Researcher: The target is a DsrE family protein: MKSTLLGLSLTLLTTFSHAEQTKPAIEGFGFYYDVPNHAPIAEQATFKVVFDVADAAQKGKQNNSINSLARFINMHIAHGVKPENIQLALVVHGGASVDLLENSFYKQRFNSDNKNQQLISQLLAHNTVVYVCGQSATHMKVKQEQLIPGVQMALSAMTAHALLQQQGYTLNPF

The starting design is an 80-residue minibinder: MSREERQRRRQVLIDEISAIAEKHPDAIVAALRQIGIKFTPPDSDSTAEKADLIKMMLEDDALPEEDLRRLLAVLKEAFK

This is the structural model for those sequences.
Amino acid sequence: MKSTLLGLSLTLLTTFSHAEQTKPAIEGFGFYYDVPNHAPIAEQATFKVVFDVADAAQKGKQNNSINSLARFINMHIAHGVKPENIQLALVVHGGASVDLLENSFYKQRFNSDNKNQQLISQLLAHNTVVYVCGQSATHMKVKQEQLIPGVQMALSAMTAHALLQQQGYTLNPF
Amino acid sequence: MSREERQRRRQVLIDEISAIAEKHPDAIVAALRQIGIKFTPPDSDSTAEKADLIKMMLEDDALPEEDLRRLLAVLKEAFK
């Protein structure tokens, strides 16, 4: 049975391509599990959610907590939520501030590529605002001009969270 | 079992799966789907680019060891 499926895979790909398949919102990141019998999601559901990330990835690795935003986007689009109805925010502080360094500055500091730059750039392109805590950035010696383009320096993570919540973002507690 | 022993066991699985991903990244995506995991590779013809993102996902500690074992089992059966 599995060998027959491999032999038919080209035909199946052609059929699915004709069905006007939309691309996932975030490519190469944000894998998610199938969940049978999950609680229903309303067709017109809207999500305005802020994520808080404090722990740096291991040197040269992807930040798994930042990847959770990509997972949120991908799984909800796959379950019928319109992309324009997903509005995320990422507030980065603590040691995680270095994961927001533009790749050349990350390489200078760690002698490795910043695997998070493509992830962050895709999040920014998908209706996501990204803040780094200015207190943490100052402590970690991360300057505004060294940040991935589109990342904003907030006075503090507390400031960013308070203002985002006043704008209606709910806190993702993970 | 110590944290270091668990990490070593996990890394053995990651290294073995990564070796397959270097040559057959689409097979990794198909195997993930078989165990109930959806992962969208870049829309690219580059085998190296797809392999890099799969290896990054494996190294980011996102998959528990049990899922790595299931993934490897599916891959070993497919390339038997």

Where do they meet?

Modeller: Mostly along a target loop running from A25 to D34. The binder's G36, K38 and T40 pair their backbones with target D34, Y32 and G28. Binder I37, F39, M57, A62 and L63 gather around target F31, while binder L53 and M56 cover target F29. Nearby, binder D60 rests against target Q62. All structures and outcomes here are computed predictions, not laboratory measurements.

Researcher: What happens with Q34Y and D60E in the binder?

Modeller: Predicted binding is much weaker. Binder Q34 has no stable target contact beforehand, and D60 touches target Q62. The variant cannot be placed reliably, so its contacts cannot tell us which change is responsible.

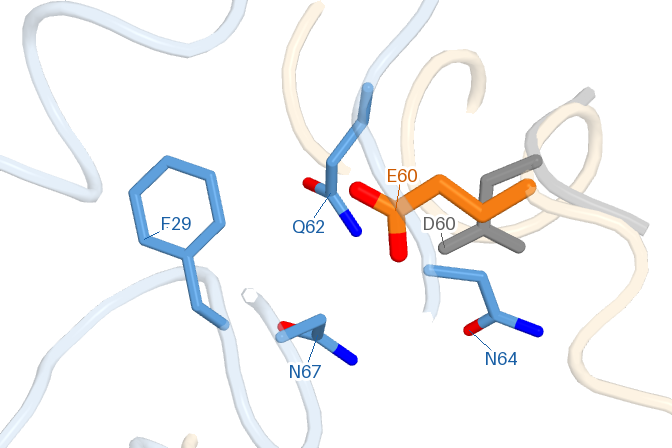
D60E overlaid on the earlier pose near target F29, Q62, N64 and N67, with the old side chain gray, the new one orange and target residues blue. Only one of the repeated predictions is pictured each time, with dashes for its possible hydrogen bonds; the discussion ignores those that don't recur across predictions.

Researcher: And L53E?

Modeller: The predicted effect is negative. Binder L53 lies against target F29, and with glutamate there the binder's placement becomes uncertain. A charged group is probably a poor substitute for leucine beside an aromatic ring.

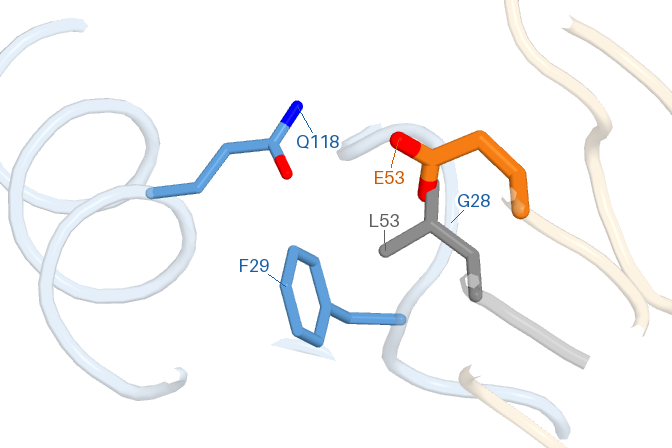
L53E with target G28, F29 and Q118.

Researcher: What about I37F, which stays hydrophobic?

Modeller: Predicted binding is greatly reduced. Binder I37 nestles against target F31 and Y33, whereas the variant has no dependable pose. That suggests shape matters here as well as hydrophobicity.

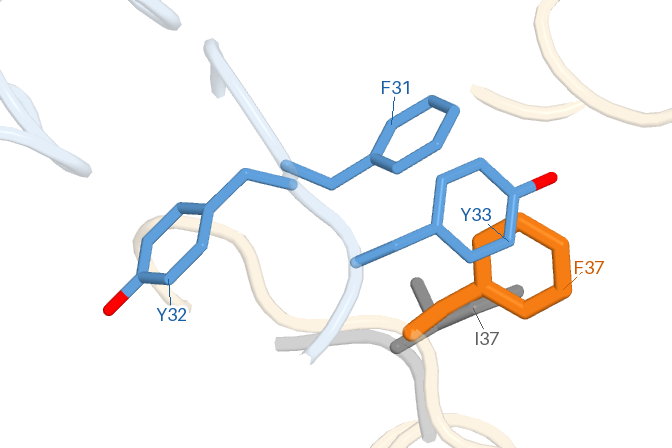
I37F overlaid on the earlier pose beside target F31, Y32 and Y33.

Researcher: How does K38H fare in the same loop?

Modeller: Predicted binding is much stronger. Histidine preserves the backbone hydrogen bond and packing with target Y32, and trades lysine's salt bridge to target D34 for a hydrogen bond and close packing. Binder D60 also gains a salt bridge to target K61. The compact ring may fit this surface better than flexible lysine. This variant becomes the parent sequence, on which further changes are made.

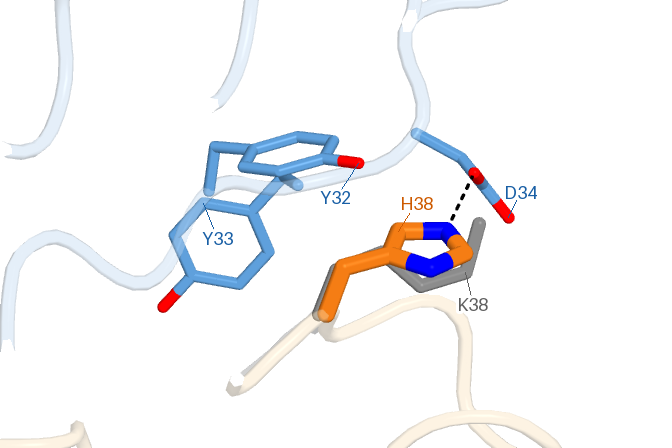
K38H beside target Y32, Y33 and D34.

Researcher: What does D60E do together with D67G?

Modeller: The predicted effect is strongly negative. Binder D60 engages target K61, Q62 and N64, but E60 touches only Q62. Glycine removes binder D67's hydrogen bond to target Y33 and may loosen its own helix. Binder D61 also loses its bond to target Q62, and binder L63 leaves target F31. Either change could contribute.

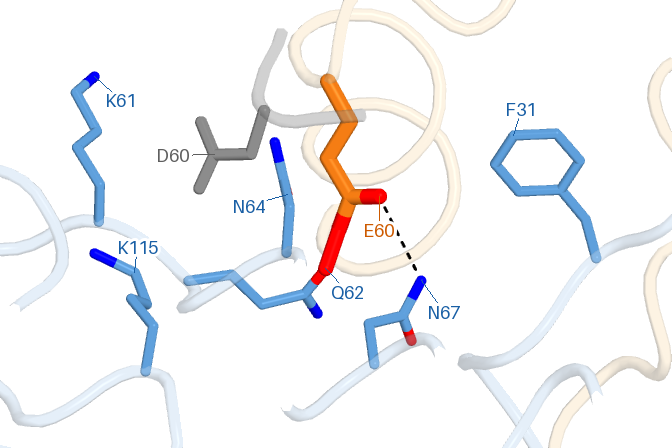
D60E among target K61, Q62, N64 and their neighbours.

Researcher: And the trial with D60Y and D61Y?

Modeller: Predicted binding falls sharply. Binder Y60 only grazes target Q62 and N64, with no salt bridge to K61. Binder Y61 stays against target F31 but hydrogen-bonds to target R71 instead of Q62 and N67. Adjacent tyrosines may be too bulky for this largely polar patch.

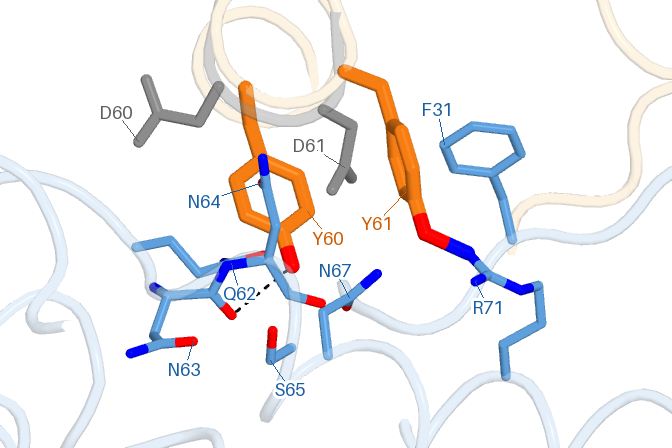
D60Y and D61Y near target F31, Q62, N64, N67 and R71.

Researcher: What about S18D, in the binder's first helix?

Modeller: Predicted binding is essentially unchanged. Neither serine nor aspartate makes a lasting contact with the target, which probably explains it. The change is not kept.

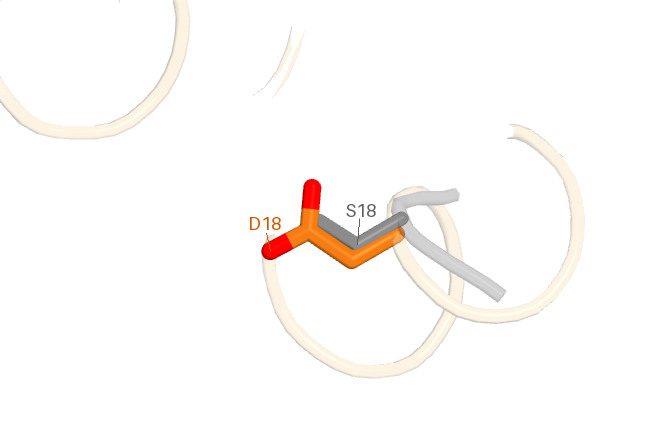
S18D, with no target residue near enough to draw.

Researcher: What comes of M57L with D60S?

Modeller: Predicted binding is improved, and both changes enter the parent sequence. Leucine sits against target F31 as methionine does. Serine keeps the backbone hydrogen bond to target N64 but gives up aspartate's contacts with target K61 and Q62. K61 now meets the backbone of binder E59 and forms a salt bridge with binder D61, which lets go of target F31, Q62 and N67. Binder A62 settles onto F31. A smaller residue at 60 may allow this rearrangement, though the trial does not separate the changes.

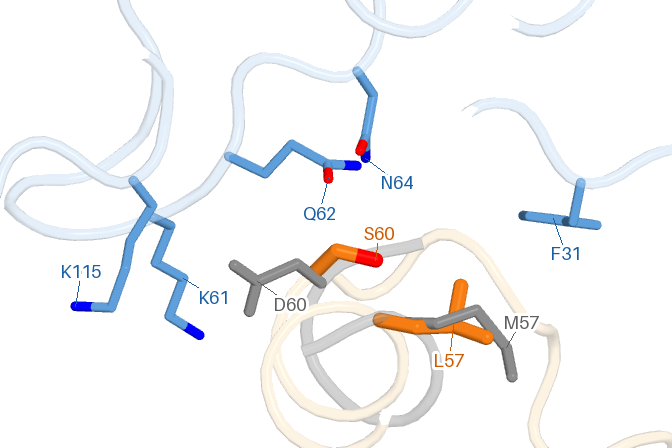
D60S and M57L with target F31, K61, Q62, N64 and K115.

Researcher: How about H38M and P42N?

Modeller: They leave predicted binding much weaker. Binder M38 retains the backbone pairing and packing but cannot reproduce histidine's hydrogen bond to target D34. Binder N42 bonds to target E27, which proline only brushes, yet binder T40 and D43 lose their contacts with E27. Removing proline's rigidity may unsettle the loop, but its share of the loss is unknown.

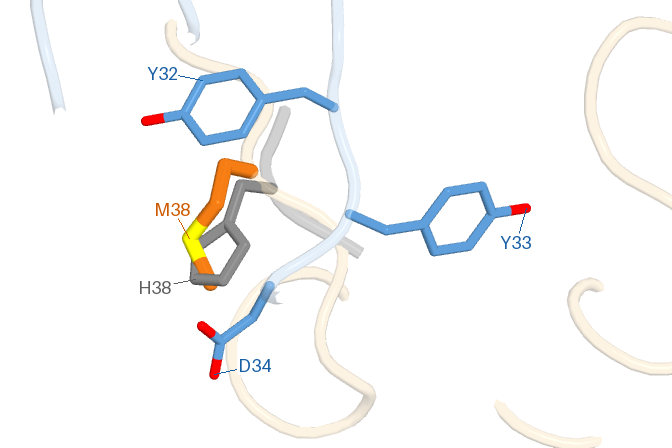
H38M beside target Y32, Y33 and D34.

Researcher: And H38V with L53F?

Modeller: The predicted effect is about neutral, so the parent sequence stays. Binder V38 holds on to target Y32 but loses D34, binder F53 covers target G28 and F29 as leucine does, and binder T40 stops packing against target E27. Either the side-chain bond to D34 is dispensable or phenylalanine compensates.

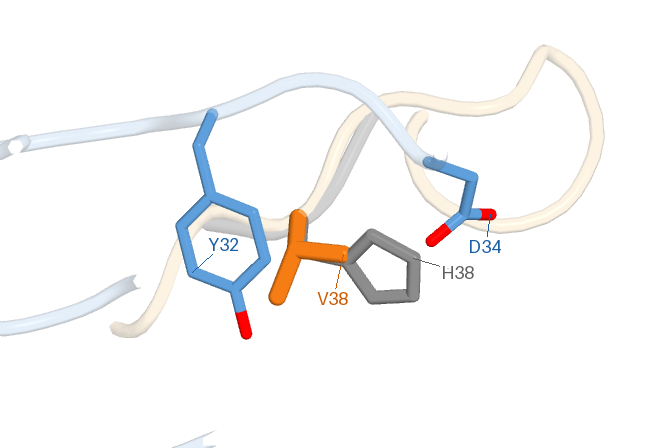
H38V near target Y32 and D34, with the old binder overlaid on the new pose.

Researcher: What does M56E do?

Modeller: It reduces predicted binding. Binder M56 lies against target F29 and K115. Glutamate forms a salt bridge with K115 but abandons F29, and binder D61 loses its salt bridge to target K61. The new charge pair apparently does not repay those losses.

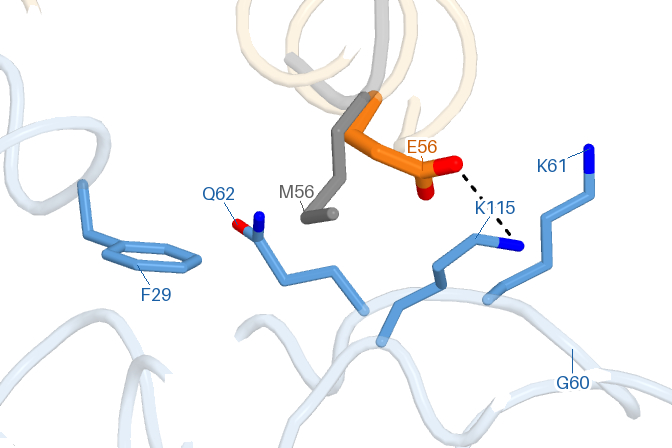
M56E among target F29, K61, Q62 and K115.

Researcher: And P42M?

Modeller: Predicted binding is weaker. Methionine makes fuller contact with target E27 than proline does, but packing is lost between binder T40 and E27, and between binder L53 and target F29. As with P42N, this suggests proline helps position other residues.

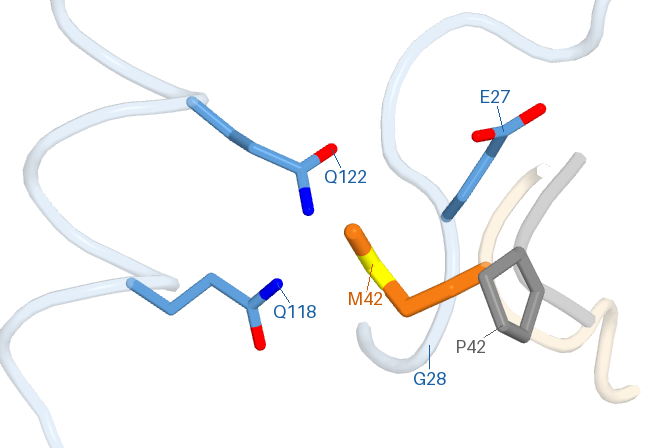
P42M with target E27, G28, Q118 and Q122.

Researcher: What happens with I37V and P64E?

Modeller: The pair has a negative predicted effect. Binder V37 still reaches target F31 and Y33, while E64 loses proline's light touch on Y33. Valine may fill the space less well, or the loop at 64 may need its proline; the contacts do not settle it.

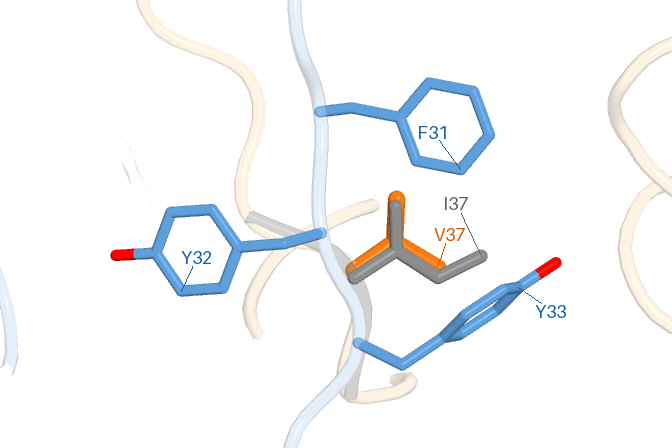
I37V beside target F31, Y32 and Y33.

Researcher: What about D43S with L57M, which restores the methionine?

Modeller: Predicted binding is stronger, and this becomes the parent sequence. Binder D43 puts a negative charge near target E27. Serine removes it, keeps the backbone hydrogen bond and adds a side-chain bond to E27. Binder residue 57 contacts target F31 either way. Relief of repulsion is plausible, but D43S is not tested alone.

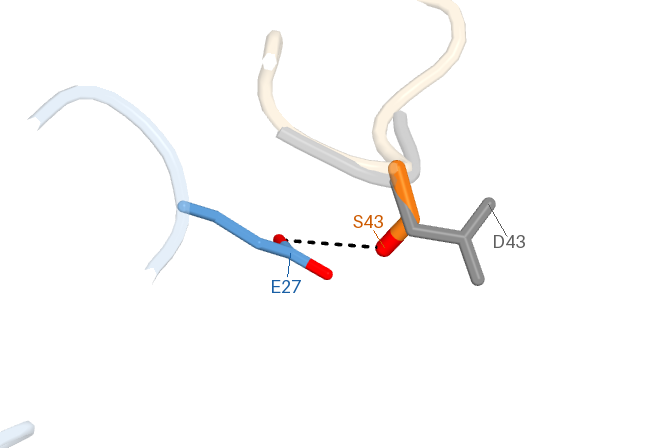
D43S beside target E27.

Researcher: How do I37R and S43R fare?

Modeller: Predicted binding is far weaker. Binder R43 forms a salt bridge with target E27, and binder R37 still lies against target F31 and Y33. Despite some new contacts elsewhere, binder F39, E59 and S60 lose contacts with target F31, K61 and Q62, respectively. A long, charged residue at 37 may disturb the aromatic cluster, though R43 could also contribute.

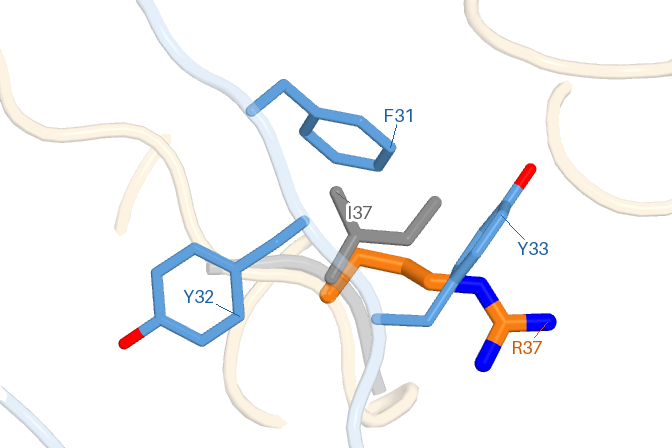
I37R beside target F31, Y32 and Y33.

Researcher: And P42M combined with M56E?

Modeller: Together they lower predicted binding, as each does alone. Binder M42 now reaches target Q118, and binder E56 touches target K115 without a salt bridge. Binder residues 56 and 53 both come off target F29, again suggesting that covering this ring matters.

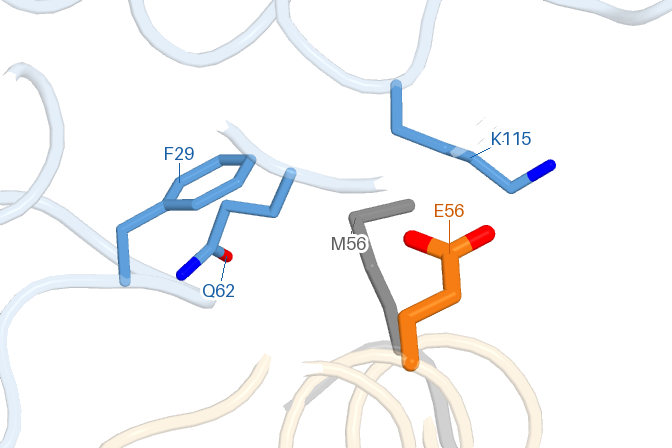
M56E with target F29, Q62 and K115.

Researcher: What about F39Y with S43D?

Modeller: Predicted binding stays about the same, and neither change is kept. Tyrosine lies against target G28 and F31 just as phenylalanine does. Aspartate loses serine's side-chain bond to target E27 but retains the backbone bond. So serine's advantage is uncertain, unless tyrosine offsets its loss.

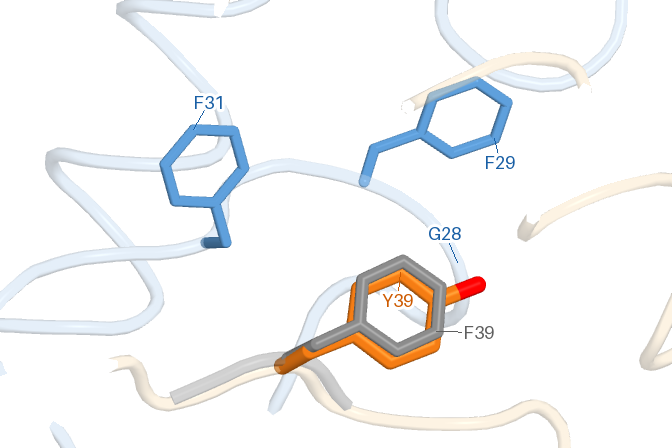
F39Y beside target G28, F29 and F31.

Researcher: And F39Y with D67A?

Modeller: There is little predicted effect, and the parent sequence stands. Binder Y39 again preserves the packing, while A67 gives up the hydrogen bond to target Y33. That bond appears dispensable, at least alongside Y39.

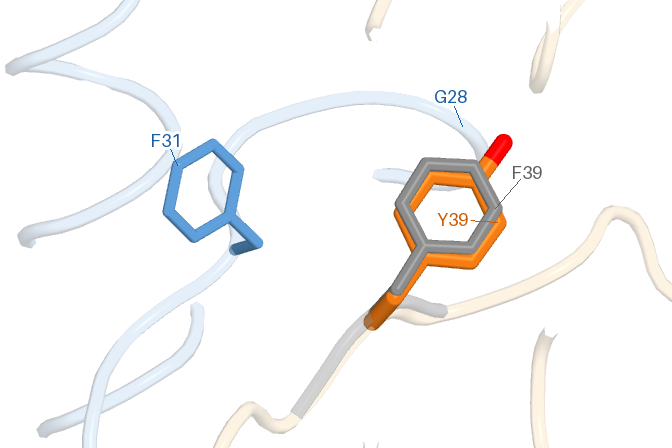
F39Y beside target G28 and F31.

Researcher: Which design is best overall?

Modeller: The one carrying K38H, D43S and D60S, with M57 restored. Its modelled interface is confident, and its predicted binding is much stronger than the starting design's. Its sequence is: MSREERQRRRQVLIDEISAIAEKHPDAIVAALRQIGIHFTPPSSDSTAEKADLIKMMLESDALPEEDLRRLLAVLKEAFK

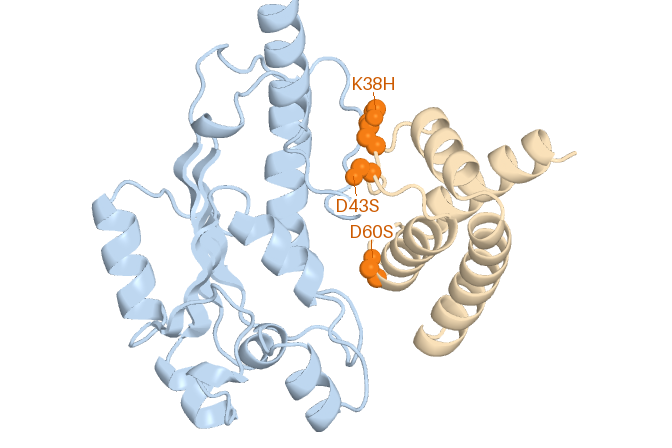
The final complex, with the target pale blue, the binder pale orange and side chains that differ from the start as orange spheres.

Researcher: What does this target want from a binder?

Modeller: The predictions favor a loop whose backbone at binder positions 36, 38 and 40 pairs with target D34, Y32 and G28, supported by hydrophobic cover for the target's aromatic rings. That means isoleucine at 37 against target F31 and Y33, phenylalanine or tyrosine at 39 and methionine or leucine at 57 against F31, and nonpolar residues at 53 and 56 over target F29.

Histidine at binder position 38 is the only gain shown by a single change. The predictions also favor proline at 42 and, on the evidence of paired changes, a small serine at 60 and less certainly at 43. They disfavor glutamate at 53 or 56 and phenylalanine at 37. Valine or arginine at 37 and glutamate or tyrosine at 60 also look risky, although they appear only in pairs. A new salt bridge is not expected to help if it costs packing against target F29 or F31.